# Substitutions in a minibinder against sigma-70

Our target is RNA polymerase subunit sigma-70 from Sphingobacterium.

Target sequence: MRPHAKDISEEEFKAFQRGSQRVFRKVFDTYQQTLLRYAYSVCGKEDIASDAVQESFVQLYQSRSKVDGPSGIYPLLFVVTKRYLLRVFRRSIVEAKFKNELSIDWDERSTATIDELEGNDLRSLLLELVEQLPAKQKEIFQLNKFAGYSYEEISEQMGTSKNTVKNQLISASRKIRLSLHKLYAFIFLIYFFR

Starting binder: SELEILSPEEFKERVAKISGDPEFAEKAYQEAAKAAEERGLTEEETNSLYYAVIFLVEQAEKLGLKLTIKNIKIFVDGYVFLLPFLR

Predicted structure:
């Protein structure tokens, strides 16, 4: 569920691009709770969720001149929020490995733990799994999960029913989940027992 | 394309069979169940976590690696962080 961008008029949007703090506060009030609920549902921690959402609004403000109309606001906020949460997840894996290694005789040849994790970031893993989806399902998944479009927006854009979009997303997420547990387990074993 | 939904008992039985250690299987279950409850995982998401743990234990056995409950806790906590991302 996401707020509707039409609450921001074209005149307000132009003022927003010029840095209007009044319109920026309106944008914040419009989207903050939806993004916080999403972020918390992913990470389970209020402080991390709050930081992710705060970062998204900082990036929105800095990129305000590049946003393509009022309808571009939420997709940018969503993408930045998701990217922030993925960075936090990646950092938590690095910290867990470090704590585990303090009490165990590990191979010290690899000092590229952070670099290896960045080269194997979760976005790359998800992209690989998404590439294995059937073409229509892949497009729907990318529009929804990576670009933040609603079921209705995707339905209109692709000329398919809203129920078909929903069912394709459920199917796609299920397929990705089936592959994810194996890939995550392999990454964990490589990372912790290399 | 679909994985059978495992009960807690079925999960523990599979982990115990693979590891040869029913006490380890019980503790692994406790860690998974705790994490699932804390994160409010759905039945399907919890099942995904069960299969992730089973697969981890299978691969560790094949590789001759000994998993501790600390390893399971770290693994489970990371996986449950990731699952809601697909919602």
């Amino acid at each position: 569920m996401r707020p509707h961008a039409k609450d921001i008029s074209e005149e307000e949007f132009k003022a927003f691009q010029r840095g209007s703090q009044r319109v920026f506060r309106k944008v914040f009030d419009t989207y903050q709770q939806t993004l916080l609920r999403y972020a918390y549902s992913v990470c389970g921690k209020e402080d991390i969720a709050s930081d992710a959402v705060q970062e998204s609004f900082v990036q929105l403000y800095q990129s305000r001149s590049k946003v393509d109309g009022p309808s571009g606001i939420y997709p940018l906020l969503f993408v930045v929020t998701k990217r922030y949460l993925l960075r936090v997840f990646r950092r938590s894996i690095v910290e867990a490995k470090f704590k585990n290694e303090l009490s165990i005789d590990w191979d010290e040849r690899s000092t590229a733990t952070i670099d290896e994790l960045e080269g194997n970031d979760l976005r790359s893993l998800l992209l690989e799994l998404v590439e294995q989806l059937p073409a229509k399902q892949k497009e729907i998944f990318q529009l929804n999960k990576f670009a933040g479009y609603s079921y209705e927006e995707i339905s209109e854009q692709m000329g398919t029913s809203k129920n078909t979009v929903k069912n394709q997303l459920i199917s796609a997420s299920r397929k990705i989940r089936l592959s994810l547990h194996k890939l995550y387990a392999f990454i964990f074993l490589i990372y912790f027992f290399r | 394309s679909e994985l059978e939904i495992l009960s807690p008992e079925e999960f523990k039985e599979r982990v115990a069979k693979i590891s040869g250690d029913p006490e380890f299987a019980e503790k692994a279950y406790q860690e998974a169940a705790k994490a699932a409850e804390e994160r409010g995982l759905t039945e399907e998401e919890t099942n995904s976590l069960y299969y992730a743990v089973i697969f981890l234990v299978e691969q560790a056995e094949k590789l001759g690696l000994k998993l501790t409950i600390k390893n399971i806790k770290i693994f489970v906590d990371g996986y449950v962080f990731l699952l809601p991302f697909l919602r």

Every structure and binding effect we will discuss is predicted by computation, and none has been measured.

## The binder's C-terminal end and helices 3 and 4

We begin by changing binder Glu44 to Pro and Leu86 to Phe. Glu44, in helix 3, forms salt bridges with target Arg174 and Arg177. Leu86, ending helix 4, rests against target Ile176 and Arg177, and its backbone hydrogen-bonds to Lys145 and Ser173. The variant is predicted to bind more weakly, and it has no reliable pose. Lost charge pairing or the larger ring could be responsible.

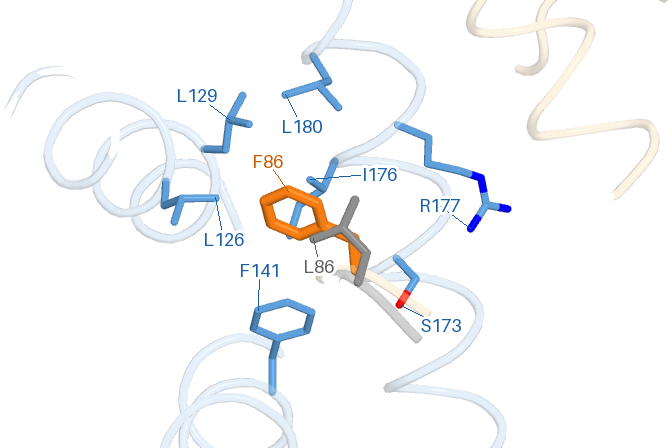
Leu86 to Phe near target Ile176 and Arg177, with the old side chain gray, the new one orange and target residues blue. Throughout, dashed lines are the polar contacts of just the one model drawn; the text counts only contacts that most of the models share.

Next come Leu56 to Ile in helix 3 and Phe81 to Tyr in helix 4. Leu56 touches target Ala185, Phe188 and Leu189, while Phe81 touches target Cys43 and Phe89. Predicted binding is essentially unchanged, so the parent sequence stays. Both residues keep their partners, suggesting these swaps are tolerated, and Tyr81 adds target Val42 and a hydrogen bond to the backbone of target Leu85.

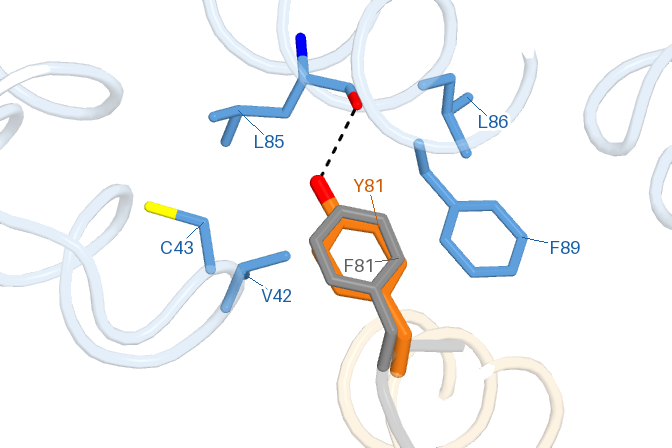
Phe81 to Tyr among target Val42, Cys43, Leu85 and Phe89.

Now take Gln59 to Arg, where helix 3 meets target Phe186, together with Leu86 to Trp, beside target Ile176 and Arg177. This pair comes out far behind in the prediction and cannot be placed with confidence. Tryptophan may be too bulky, though we cannot separate its effect from the new charge.

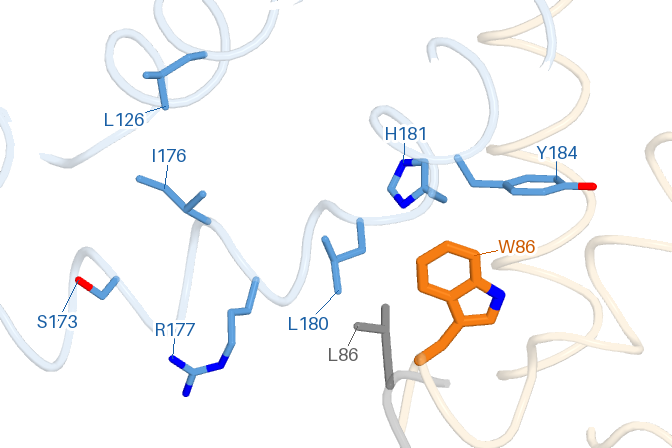
Leu86 to Trp near target Ile176, Arg177 and Leu180.

Binder Phe85, in helix 4, lies against target Val42, Lys82 and Leu86. Changing Phe85 to Asp is predicted to weaken binding greatly. No dependable pose emerges, but a short, charged side chain is probably a poor match for this largely nonpolar patch.

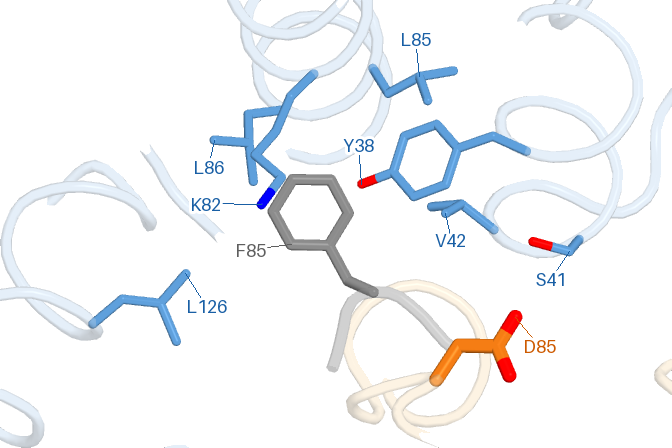
Phe85 to Asp, laid onto the parent's pose, near target Val42, Lys82 and Leu86.

Earlier in that helix we try Ile74 to Arg, replacing a residue that touches target Ala96, Phe188 and Phe192. The result is expected to be a weaker binder. Arginine keeps target Phe188 and reaches Ile114 but loses the other partners, likely because its charged tip suits them poorly.

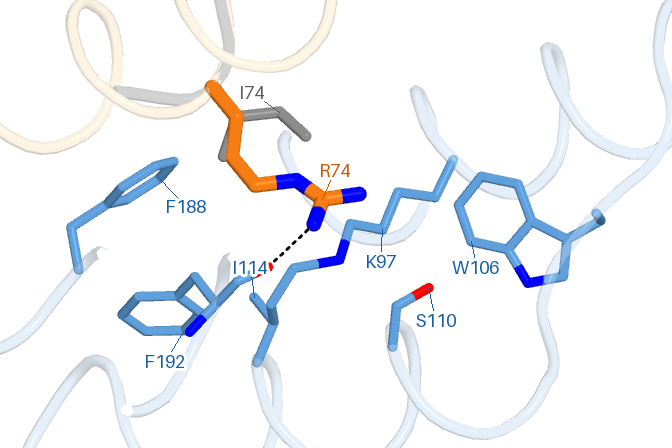
Ile74 to Arg, with the old binder laid onto the new pose, near target Ile114, Phe188 and Phe192.

What about Glu44 to Val with Arg87 to Leu? Glu44 pairs with target Arg174 and Arg177, and the binder's terminal Arg87 makes a backbone hydrogen bond to target Lys145. The combination is predicted to destabilize the complex. Leu87 keeps that bond and touches target Arg177, but Val44 has no lasting partner and the pose shifts. Losing Glu44's salt bridges is a plausible cause, though it is not isolated.

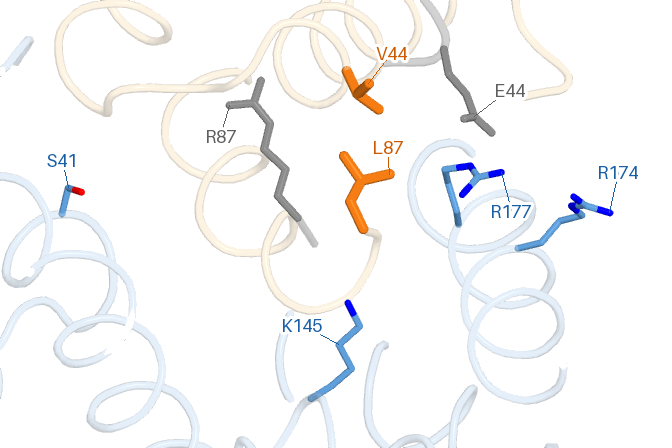
Arg87 to Leu and Glu44 to Val, with target Lys145, Arg174 and Arg177.

We return to the binder leucine beside target Ile176 and Arg177, changing only Leu86 to Met. This variant comes out behind in the prediction, with its placement uncertain. Methionine is also hydrophobic, so leucine's branched shape may matter.

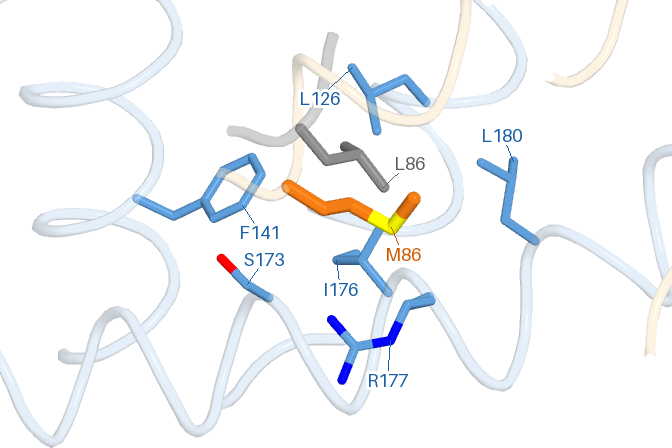
Leu86 to Met near target Leu126, Ile176 and Arg177.

Then we pair Glu45 to Tyr with Phe85 to Tyr. Glu45, in helix 3, has no consistent partner, whereas Phe85 meets target Val42, Lys82 and Leu86. Together they are predicted to weaken binding. Tyr45 reaches target Arg177, but Tyr85 retains only target Lys82. As with aspartate, added polarity at binder position 85 may be the cost.

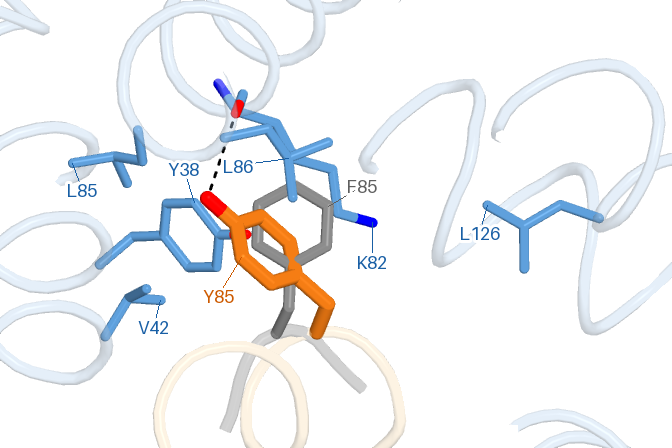
Phe85 to Tyr near target Val42, Lys82 and Leu86.

Next door, binder Pro84 sits against target Val42. With Pro84 to Leu, the variant is predicted to bind much more tightly, and it becomes the parent sequence. Leu84 itself only grazes target Ser41 and Val42. Elsewhere, binder Arg39 gains a hydrogen bond to the backbone of target Ser41, Phe81 reaches target Leu86, and the Phe85 backbone bonds to target Lys82, while binder Phe75 and Leu86 lose some contacts. Proline cannot donate a helical hydrogen bond, so replacing it may let this turn settle and reposition its neighbors.

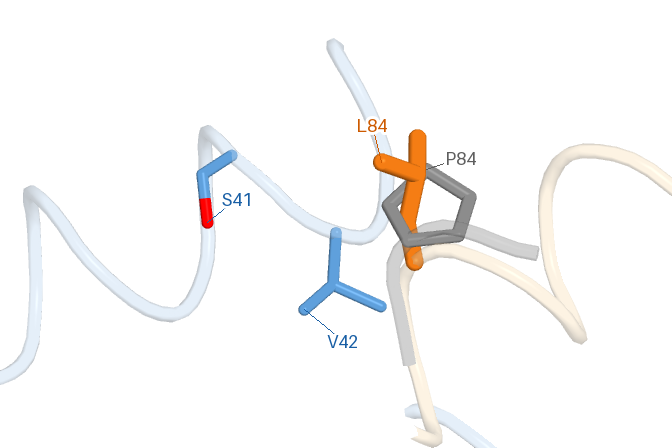
Pro84 to Leu beside target Ser41 and Val42.

From this parent we try Ile74 to Thr, again at target Ala96, Phe188 and Phe192. The prediction comes out about level, and we keep isoleucine. Threonine loses the alanine but holds both rings, perhaps because, unlike arginine, it is compact and branched much as isoleucine is.

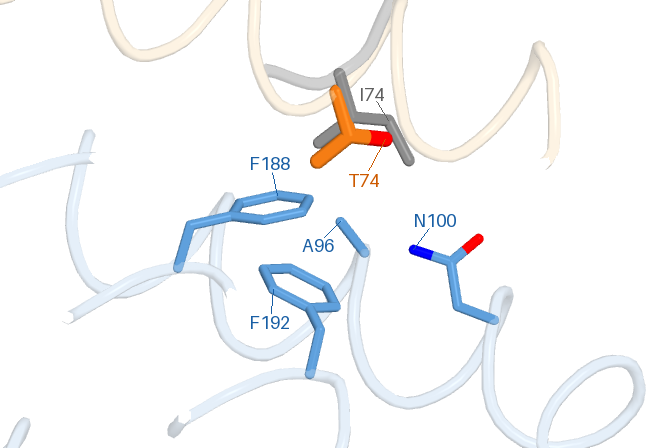
Ile74 to Thr near target Ala96, Phe188 and Phe192.

## Helix 3 along the target's C-terminal helix

Here we combine Tyr51 to Pro with Leu63 to Arg. The old residues only brush target His181 and Leu189, respectively. The pair is predicted to stabilize the complex, and both substitutions enter the parent sequence. Pro51 just skims target His181, and Arg63 target Phe186. Binder Leu3 gains target Arg177 and His181, while binder Glu2 loses a salt bridge and Tyr79 a hydrogen bond. These contacts do not clearly explain the gain, and neither substitution can claim it alone.

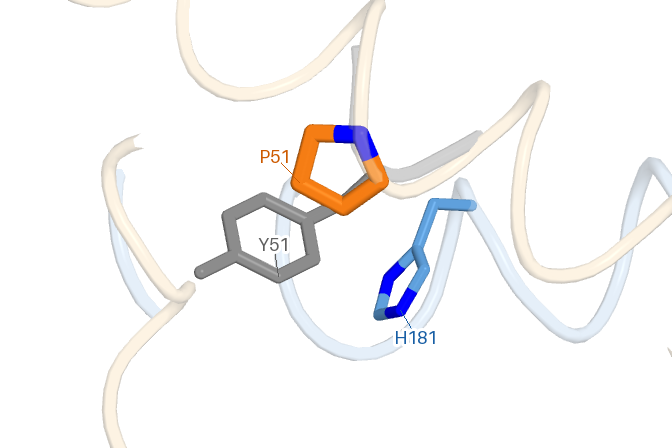
Tyr51 to Pro beside target His181.

A turn away, binder Ser48 touches target Arg177. Changing Ser48 to Tyr is expected to give a weaker binder. The ring adds target Leu178, but binder Glu44 loses its salt bridge to target Arg177, and Leu3 loses target Arg177 and His181. The larger side chain seems to displace its neighbors.

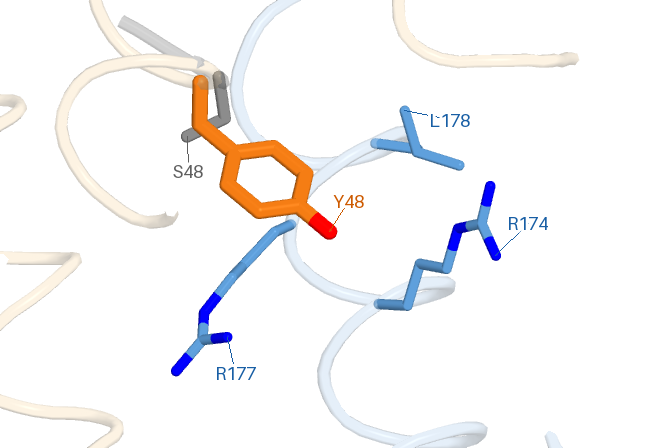
Ser48 to Tyr near target Arg174, Arg177 and Leu178.

## The face of helix 4 and the binder's loops

Midway along helix 4, Gly78 makes only faint contact with target Phe89 and Tyr184. Gly78 to Ile is predicted to destabilize the complex severely. Isoleucine touches both, plus target Ile93 and Phe192, yet binder Asn71, Phe81 and Leu82 each lose a partner. Its bulk probably disturbs how closely the helix sits.

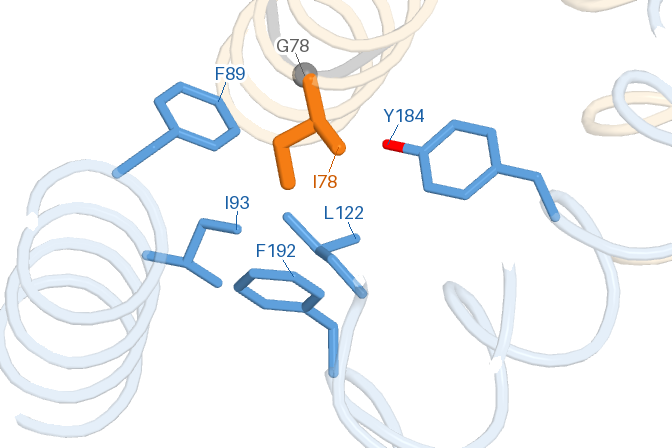
Gly78 to Ile among target Phe89, Ile93, Tyr184 and Phe192.

In the current parent, binder Leu86 nestles against target Leu126 and Phe146. When we change Leu86 to Gln, the variant is predicted to bind far more weakly. Gln86 makes a backbone hydrogen bond to target Lys145 but gives up both nonpolar contacts, presumably because its amide fits poorly there.

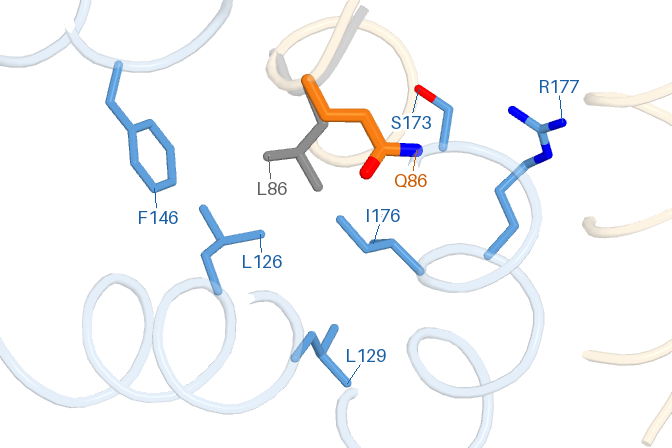
Leu86 to Gln near target Leu126, Phe146 and Ile176.

Now consider Glu45 to Gln with Gly78 to Leu. Glu45 lightly touches target Arg177, and Gly78 grazes target Phe89 and Tyr184. In the prediction, this variant comes out far behind. Gln45 has no stable partner, while Leu78 meets target Phe89 and Ile93, and binder Asn71 again loses target Phe188. The echo of isoleucine suggests crowding at position 78, although Gln45 may contribute.

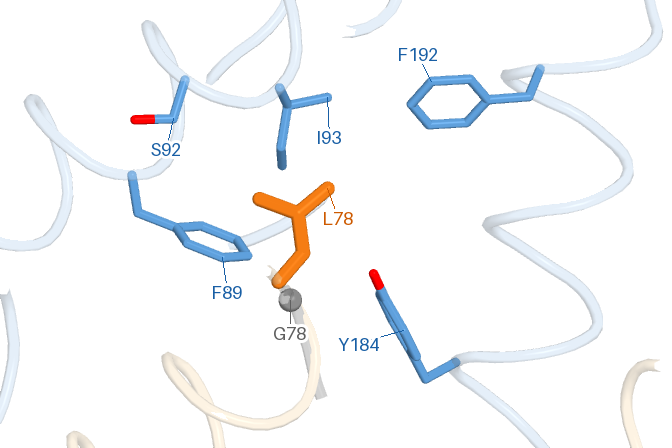
Gly78 to Leu near target Phe89, Ile93 and Tyr184.

In the loops, we try Leu3 to Trp and Leu67 to Tyr. Leu3 lies against target Arg177, Leu178 and His181, and Leu67 against target Phe193. These substitutions are predicted to weaken binding. Tyr67 keeps its partner, but Trp3 loses target His181, and binder Ser48 loses target Arg177. Either ring may fit less neatly than leucine.

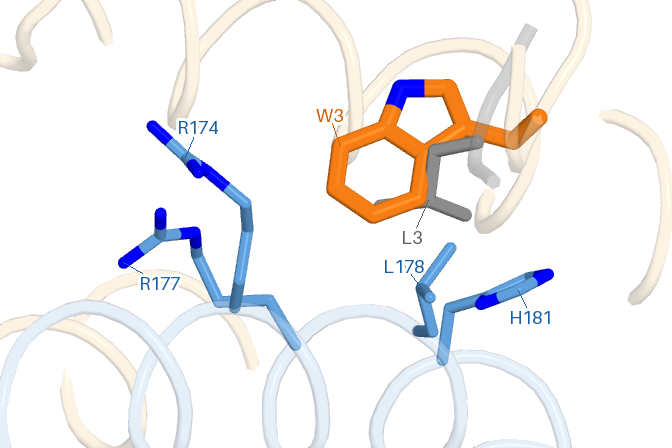
Leu3 to Trp near target Arg177, Leu178 and His181.

## The whole interface

Our best design carries Tyr51 to Pro, Leu63 to Arg and Pro84 to Leu. It is expected to be a much stronger binder than the start, and its interface is modelled with confidence.

Final binder: SELEILSPEEFKERVAKISGDPEFAEKAYQEAAKAAEERGLTEEETNSLYPAVIFLVEQAEKRGLKLTIKNIKIFVDGYVFLLLFLR

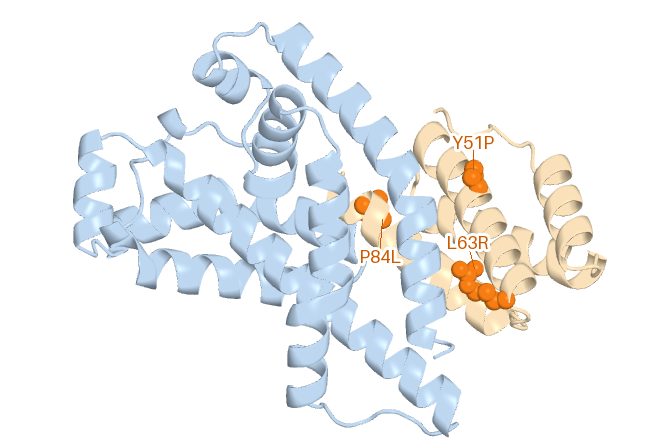
The final complex, with the target pale blue, the binder pale orange and side chains that differ from the start as orange spheres.

So what does this target want? The predictions favor a broad, largely hydrophobic face, with binder Phe55, Leu56, Ile74, Phe75, Tyr79 and Leu82 covering the target helix from Leu180 to Phe192. Binder position 74 accepts compact, branched isoleucine or threonine, and position 81 either phenylalanine or tyrosine. Helix 4 does best with glycine at 78, leucine in place of proline at 84, phenylalanine at 85 and leucine at 86. Around target Arg174 and Arg177, the favored binder keeps acidic Glu44, small Ser48 and aliphatic Leu3, although positions 3 and 44 change only in paired variants. Binder Pro51 and Arg63 are likewise supported only together.

The predictions argue against bulk at binder positions 48 and 78, arginine at 74, polar side chains at 85 and 86, and even the other hydrophobic residues tried at 86. They favor leaving neighbors room to sit against the target over simply adding contacts at one position.